The target is an outer membrane beta-barrel protein from Bdellovibrio.

Target sequence: MKKLALVVFATLGVMTSAAMADVDYQLEVGVRQQSADVESPSTAKSQMGMQFGATAHMPFGDKWHFRTGMLYTQRPLIVETGAVETKVSVNYLDIPLALMFKFEEHIGVFFGFQLGLNIDKTNAEDVKSPMLPIVIGTSFKFAPNLGGVLYYDNGDELAEGIEKSRAVGANLMITFD

Starting binder sequence: LKKKIRKILAGIAFAQIQFKPIVKVLEKQIKEIEEKDEDKEEERRELEIILEALKINNRMLQEQLIAQLEEALEEE

Folding the sequences together gives this model.
């Protein structure tokens, strides 16, 4: 059984255990600095992209939550070969599949995966879809309905010749009561 | 009890909003691989596994929400 199918089936178990009456829903919007490696003689320059969408934090234990949702994620790069720069744009529909532990009501950490489905591309061949990056991050609230997310994601192949996709991002989080 | 029922209904709505766009994207990608005669059979199979798992997950989630709703209604 492939690693991807195992992650999806494990997610099914967590979601069916969730106490649906206490789910926290939010909108997220932010920026991310995307990096990757390319084959010599080319080099890759990191680029800033955006991420936005809606997420849910589903409680299933005392302080345990499951982070999921639907996020639009941009993974842009500049690939340099000699004096020629090529702008690579690869965009995904991401579904977070992460375990979250909330130390307090206003602060938590999460670790897991993001299931990425490519929805468009520019100047990239054989884009990886589905993609299953590992994600680790923290969520925090400044006010009753306003907070933030800081995260790092790490995938392997992004497209032909583009490896070790990674990014650091920061999102504003608007929660609904 | 009213708050619990309201949250259960919100969960059903959120799941529908999430499920439908994802299925549409997956079906489009599978169809594109088939139409373009690309040598990407492994990627097509992975997408089909994900699609099937999401359908099962949505069905199980709906059954669980219905069960929770029935329990809440029996508590009166």
């Amino acid at each position: 059984m492939k690693k991807l199918a195992l992650v999806v089936f494990a997610t099914l178990g967590v979601m069916t255990s969730a106490a649906m009456a206490d789910v926290d829903y939010q909108l997220e919007v932010g920026v991310r600095q995307q990096s990757a490696d390319v084959e010599s003689p080319s080099t890759a320059k990191s680029q800033m992209g955006m991420q936005f969408g809606a997420t849910a934090h589903m409680p299933f234990g005392d302080k345990w939550h499951f982070r999921t949702g639907m996020l639009y994620t941009q993974r842009p790069l500049i690939v340099e070969t000699g004096a020629v720069e090529t702008k690579v744009s690869v965009n995904y529909l991401d579904i977070p599949l992460a375990l979250m532990f909330k130390f307090e009501e206003h602060i938590g950490v999460f670790f897991g995966f993001q299931l990425g489905l490519n929805i468009d591309k520019t100047n990239a061949e054989d884009v990886k879809s589905p993609m299953l990056p590992i994600v680790i991050g923290t969520s925090f609230k400044f006010a009753p309905n306003l907070g933030g997310v800081l995260y790092y994601d790490n995938g392997d192949e992004l497209a032909e010749g583009i490896e070790k996709s990674r990014a650091v991002g920061a999102n504003l989080m608007i929660t609904f009561d | 009890l009213k708050k619990k029922i309201r949250k259960i209904l919100a969960g059903i709505a959120f799941a529908q909003i999430q499920f439908k766009p994802i299925v549409k994207v997956l079906e489009k990608q599978i169809k594109e691989i088939e139409e373009k005669d690309e040598d990407k059979e492994e990627e097509r199979r992975e997408l089909e596994i994900i699609l099937e798992a999401l359908k099962i997950n949505n069905r199980m989630l709906q059954e669980q929400l219905i069960a929770q709703l029935e329990e809440a209604l029996e508590e009166e």

Every structure and binding outcome described here is computed, not measured.

Under K7->L in the binder's first helix and E46->I in its second, predicted binding to the target is worse. Both swaps trade a charged side chain for a hydrophobic one. Neither the starting design nor this one docks in a reliable position, so there are no contacts to explain the decline. The starting design remains the parent, the best design so far and the one that receives the next swaps.

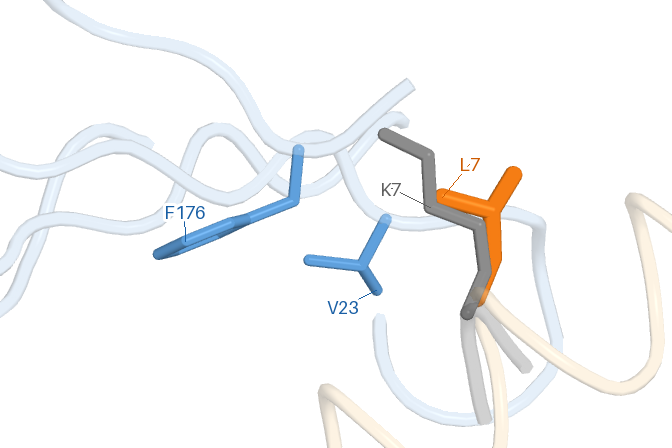
K7->L near target V23 and F176, with the old binder laid onto the new pose, the old side chain in gray, the new one in orange and target residues in blue. Only one of the repeated predictions is pictured each time, with dashes for its possible hydrogen bonds; the discussion ignores those that don't recur across predictions.

The combined K4->E, F14->V and V25->L change hurts predicted binding. Along the first helix, it reverses a charge, removes an aromatic ring and lengthens an aliphatic side chain. The binder's placement is still uncertain, so no swap can be singled out, and none is kept.

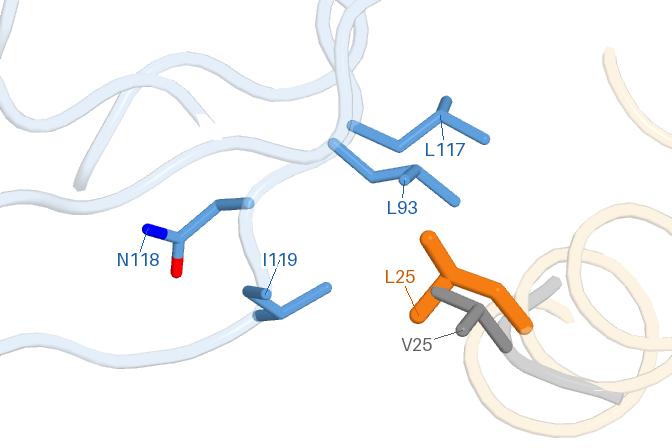
V25->L with target L93, L117, N118 and I119.

With I49->E, the binder is predicted to outperform the parent. It now settles into a credible pose, in which E49, on the second helix, just grazes target K2 and A5. An acid may suit the neighborhood of a lysine better than isoleucine does, but so faint a contact hardly explains the gain. This design becomes the parent.

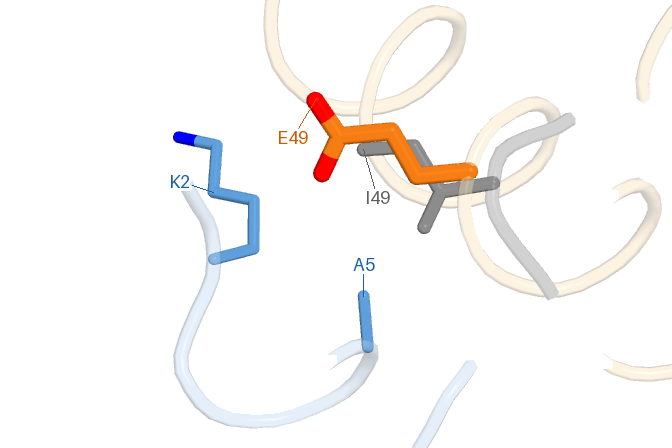
I49->E with target K2 and A5.

Under K3->I and E42->R, modelled binding is worse. In the parent, binder K3 forms a salt bridge with target D177, while E42 on the second helix has no lasting contact. Isoleucine cannot pair with an acid, which may be why the pose becomes uncertain, although the charge reversal at 42 could also contribute. Both swaps are dropped.

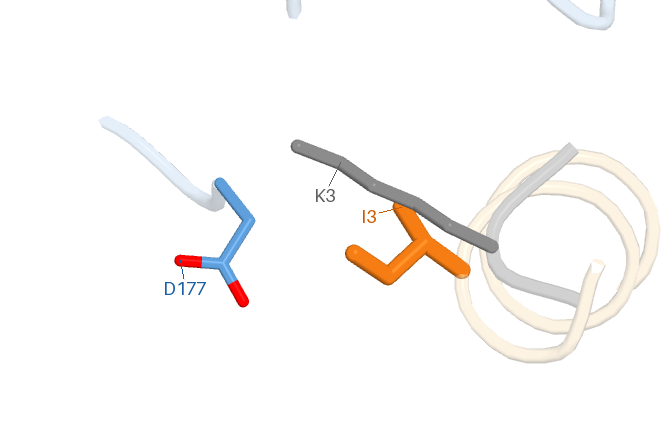
K3->I with target D177.

The I56->E, M60->Q and L65->F change, all in the second helix, is about neutral for predicted binding. Binder I56 rests against target F9, a contact that glutamate gives up. Q60 lies on target L12 as the methionine did, and F65 takes over the leucine's place on target M20. Elsewhere, binder Q18 loses its hydrogen bond to the backbone of target G69, and binder L61 leaves target M20. This stretch of helix seems tolerant, though gains and losses could be cancelling. The parent stays.

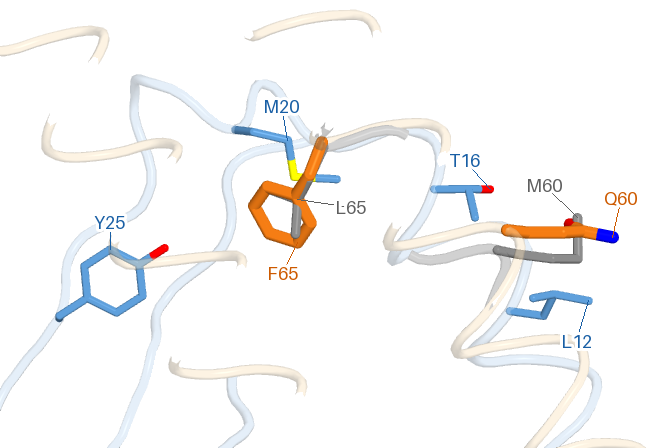
L65->F and M60->Q with target L12, T16, M20 and Y25.

With A10->I, the binder is expected to perform much like the parent. The alanine, on the first helix, only brushes target Y25, whereas isoleucine sits against both Y25 and D177. There is evidently room for a larger side chain here, but extra contact need not bring a gain. The swap is not kept.

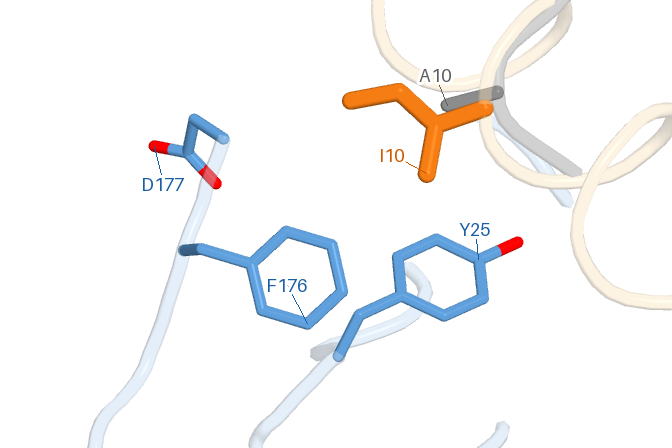
A10->I with target Y25, F176 and D177.

Under K7->W, A10->I and Q29->H, predicted binding is worse, and the pose is no longer dependable. In the parent, binder K7 lies against target A21, hydrogen bonds to the backbone of V23 and forms a salt bridge with D24. Binder Q29 hydrogen bonds to target S129 and the backbone of N118. Tryptophan lacks lysine's charge and flexibility, and histidine may not reproduce glutamine's reach. Since A10->I alone is neutral, suspicion falls on the other two swaps. All three are discarded.

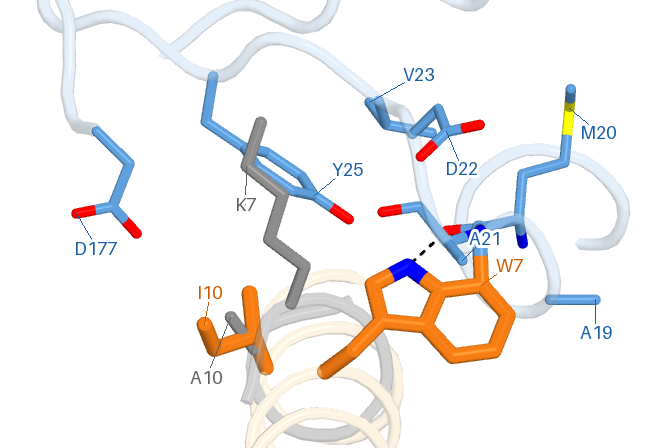
K7->W and A10->I with target residues A19 through V23, Y25 and D177.

The K3->L, G11->Y and E49->R change hurts modelled binding and leaves the docking uncertain. Each swap offers a possible cause. Leucine removes binder K3's salt bridge to target D177. Binder G11 hydrogen bonds through its backbone to target Y25, a close approach that a tyrosine ring could obstruct. Arginine at 49 replaces the helpful glutamate with a positive charge near target K2. The causes cannot be separated, and the parent is unchanged.

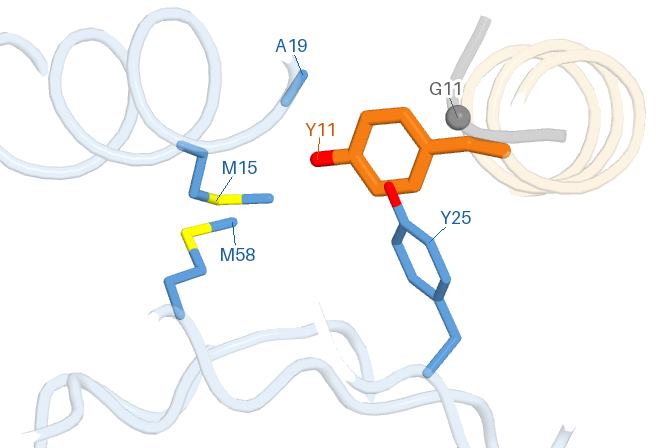
G11->Y with target M15, A19, Y25 and M58.

With Q18->R, E27->R and I50->T, the binder is predicted to outperform the parent. Binder Q18, on the first helix, touches target G69 and hydrogen bonds to its backbone. Arginine keeps both interactions, adds a hydrogen bond to T68 and lies along M70. Its long chain and polar tip plausibly suit a strand that offers both hydrophobic surface and hydrogen bond partners. Position 27 has no stable contact before or after. On the second helix, I50 meets target L4 and P130, whereas T50 meets L115, which binder L54 now also reaches. R18 is an appealing explanation but is not tested alone, and all three swaps pass into the new parent.

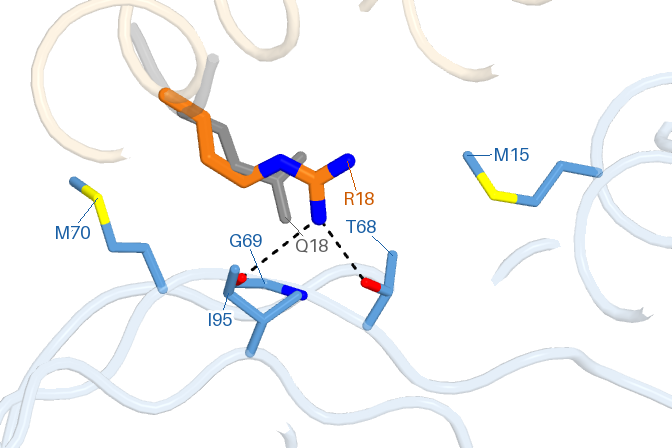
Q18->R with target M15, T68, G69, M70 and I95.

Under K2->Q, predicted binding is far worse, and the binder can no longer be placed with confidence. Binder K2, at the start of the first helix, has no persistent contact with the target, so the contacts do not explain this result. A residue outside the visible interface is not necessarily free to change. The lysine stays.

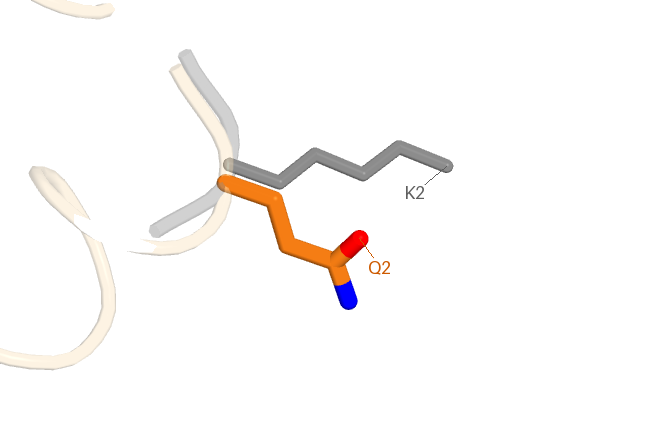
K2->Q, with no target residue close enough to be drawn.

The F14->L and E42->L change badly hurts predicted binding, and no reliable pose remains. Binder F14 spreads its ring over target Y25, A54, A56 and G69, a patch of the barrel's strands where small residues leave room for a broad, flat side chain. Leucine probably covers this surface less well. Binder E42 makes no regular contact, which points toward F14, though K2->Q shows the limits of that reasoning. Neither swap is kept.

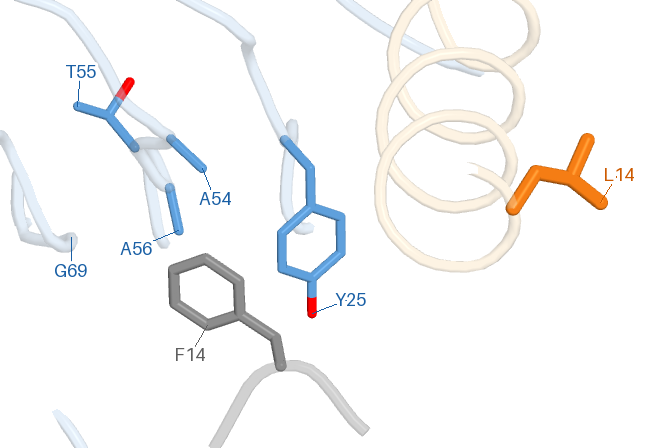
F14->L with target Y25, A54, T55, A56 and G69, the variant laid onto the earlier design's pose.

With P21->L, V25->I and Q68->M, the binder is predicted to outperform the parent by a wide margin. On the first helix, P21 touches target M70, while its replacement reaches L93. Leucine also restores the backbone hydrogen bond donor that proline lacks, which may steady the helix. I25 keeps the valine's contacts with target L117 and I119 and adds L93. On the second helix, Q68 touches target M20 and hydrogen bonds to the backbone of A18 and M20. Methionine gives up those bonds and nestles against M20 and A21.

The pose shifts as well. Binder A10 now rests on target Y25, and binder F14 and I17 on target M70, while binder I8, R18 and L26 lose their packing against target M20, G69 and L117, respectively. A better hydrophobic fit is the likely reason for the gain, but the credit belongs to the three swaps together. This design becomes the parent.

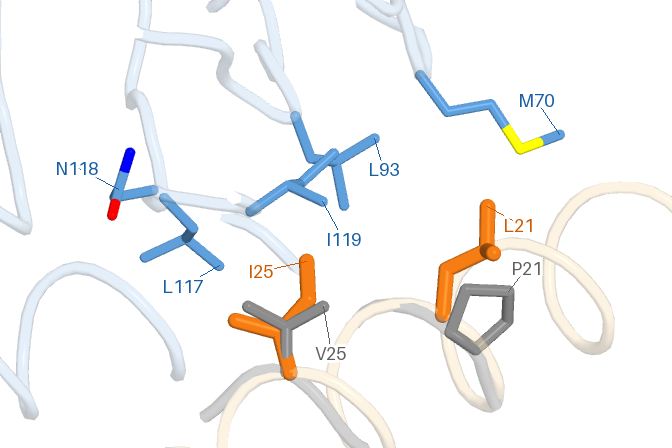
V25->I and P21->L with target M70, L93, L117, N118 and I119.

Under I25->D, E46->D and Q64->N, modelled binding is far worse, with no trustworthy pose. Binder I25 sits among target L93, L117 and I119, where an aspartate would probably pay heavily for burying its charge. The other swaps shorten E46, which lies against target K2, and Q64, which skims target T16. Both new residues are also weaker helix formers, so they may share the blame. The parent is retained.

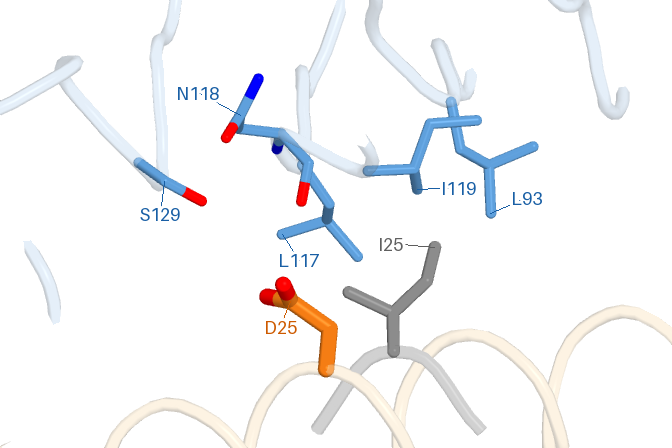
I25->D with target L93, L117, N118, I119 and S129.

The R6->Y and L26->Y change, both in the first helix, is roughly neutral for predicted binding. Binder R6 has a glancing contact with target D177, which tyrosine does not hold. Binder L26 only just reaches target L4, whereas Y26 leans on L117, and binder A53 picks up L4. These positions appear to lie at the rim, where added bulk fits without helping. The swaps are set aside.

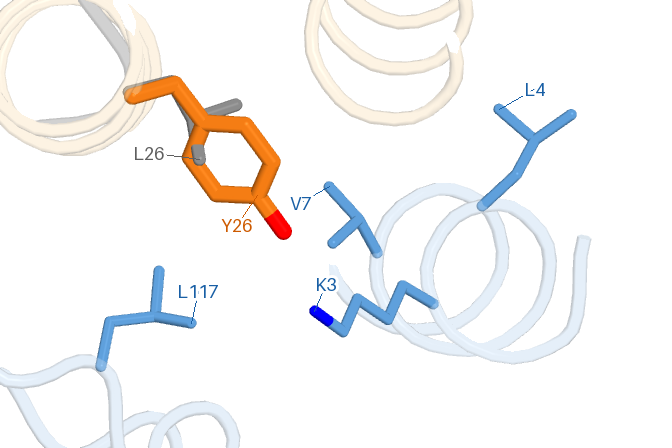
L26->Y with target K3, L4, V7 and L117.

With L21->I and E42->L, the binder is predicted to underperform the parent. Binder position 21 touches target L93 with either side chain, and position 42 stays clear of the target, so the contacts show no cause. Isoleucine branches close to the backbone and may fit the helix less well. However, every design that replaces E42 fares worse, so that swap may matter too. Neither is carried forward.

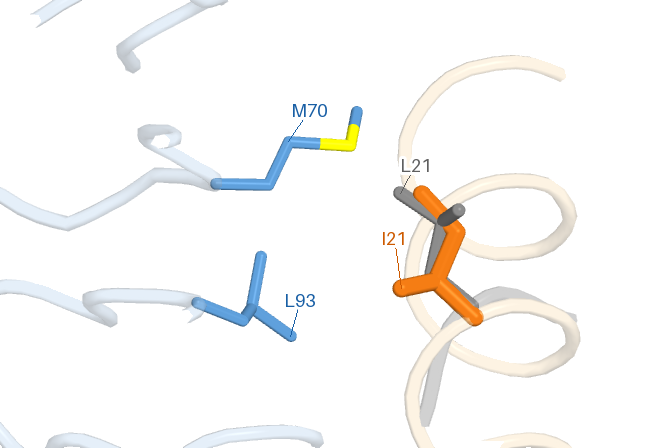
L21->I with target M70 and L93.

Under K3->H and K4->E, predicted binding is better. In this parent, binder K3 only grazes target D177, so there is no longer a salt bridge to lose, and histidine brushes A21 instead. E4 rests on target A21 as the lysine did, while binder I8 loses its contact there. The contacts do not account for the gain. One possibility is that less positive charge stabilizes the lysine-rich start of the helix. K4->E also appeared in an earlier losing design, a reminder that a group's outcome does not settle the value of each member. Both swaps are kept.

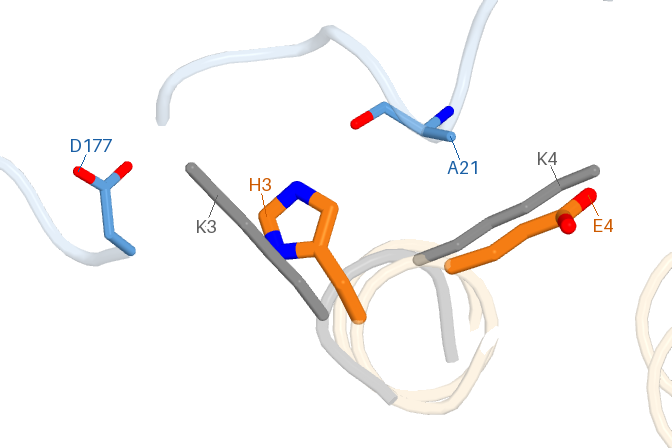
K3->H and K4->E with target A21 and D177.

This design is the best overall. It carries K3->H, K4->E, Q18->R, P21->L, V25->I, E27->R, I49->E, I50->T and Q68->M, has a confidently modelled interface, and is predicted to bind far better than the starting design.

Final binder sequence: LKHEIRKILAGIAFAQIRFKLIVKILRKQIKEIEEKDEDKEEERRELEETLEALKINNRMLQEQLIAMLEEALEEE

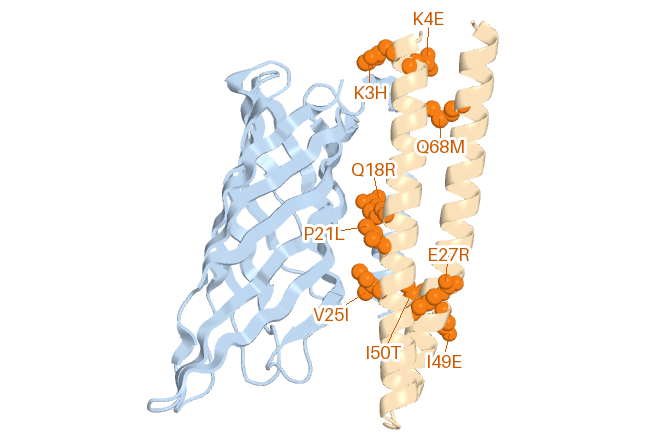
The whole final complex, with the target in pale blue, the binder in pale orange and side chains that differ from the start as orange spheres.

Against this target, the predictions favor a first helix that lays hydrophobic side chains across the barrel's strands. Binder position 14 appears to need a broad aromatic ring over target Y25, A54 to A56, G69 and M70. Aliphatic residues suit the positions that follow: I17 on target M70, L21 on L93, I22 on I95 and L117, and I25 among L93, L117 and I119.

Polar anchors flank this strip. The favored designs keep binder K7, which pairs with target D24 and bonds to the backbone of V23 and F176, and a tiny G11 beside target Y25. A long hydrogen bond donor, R18, reaches target T68 and G69, while binder K28 and Q29 bond to the target's I119 backbone and S129, respectively.

The second helix follows the target's N-terminal helical region, with binder T50, L54, N57 and L61 on target L4, V8, L12 and M15, and binder L65 and M68 on target M20. Mostly nonpolar side chains suit this face, and glutamate is favored over isoleucine at 49.

The predictions argue against losing binder K2 and, less firmly because these swaps come in groups, against a charge at 25, a smaller residue at 14, bulk at 11, or replacing K7, Q29 or E42. Larger side chains at 10, 26 and 65 appear tolerated but bring no predicted gain.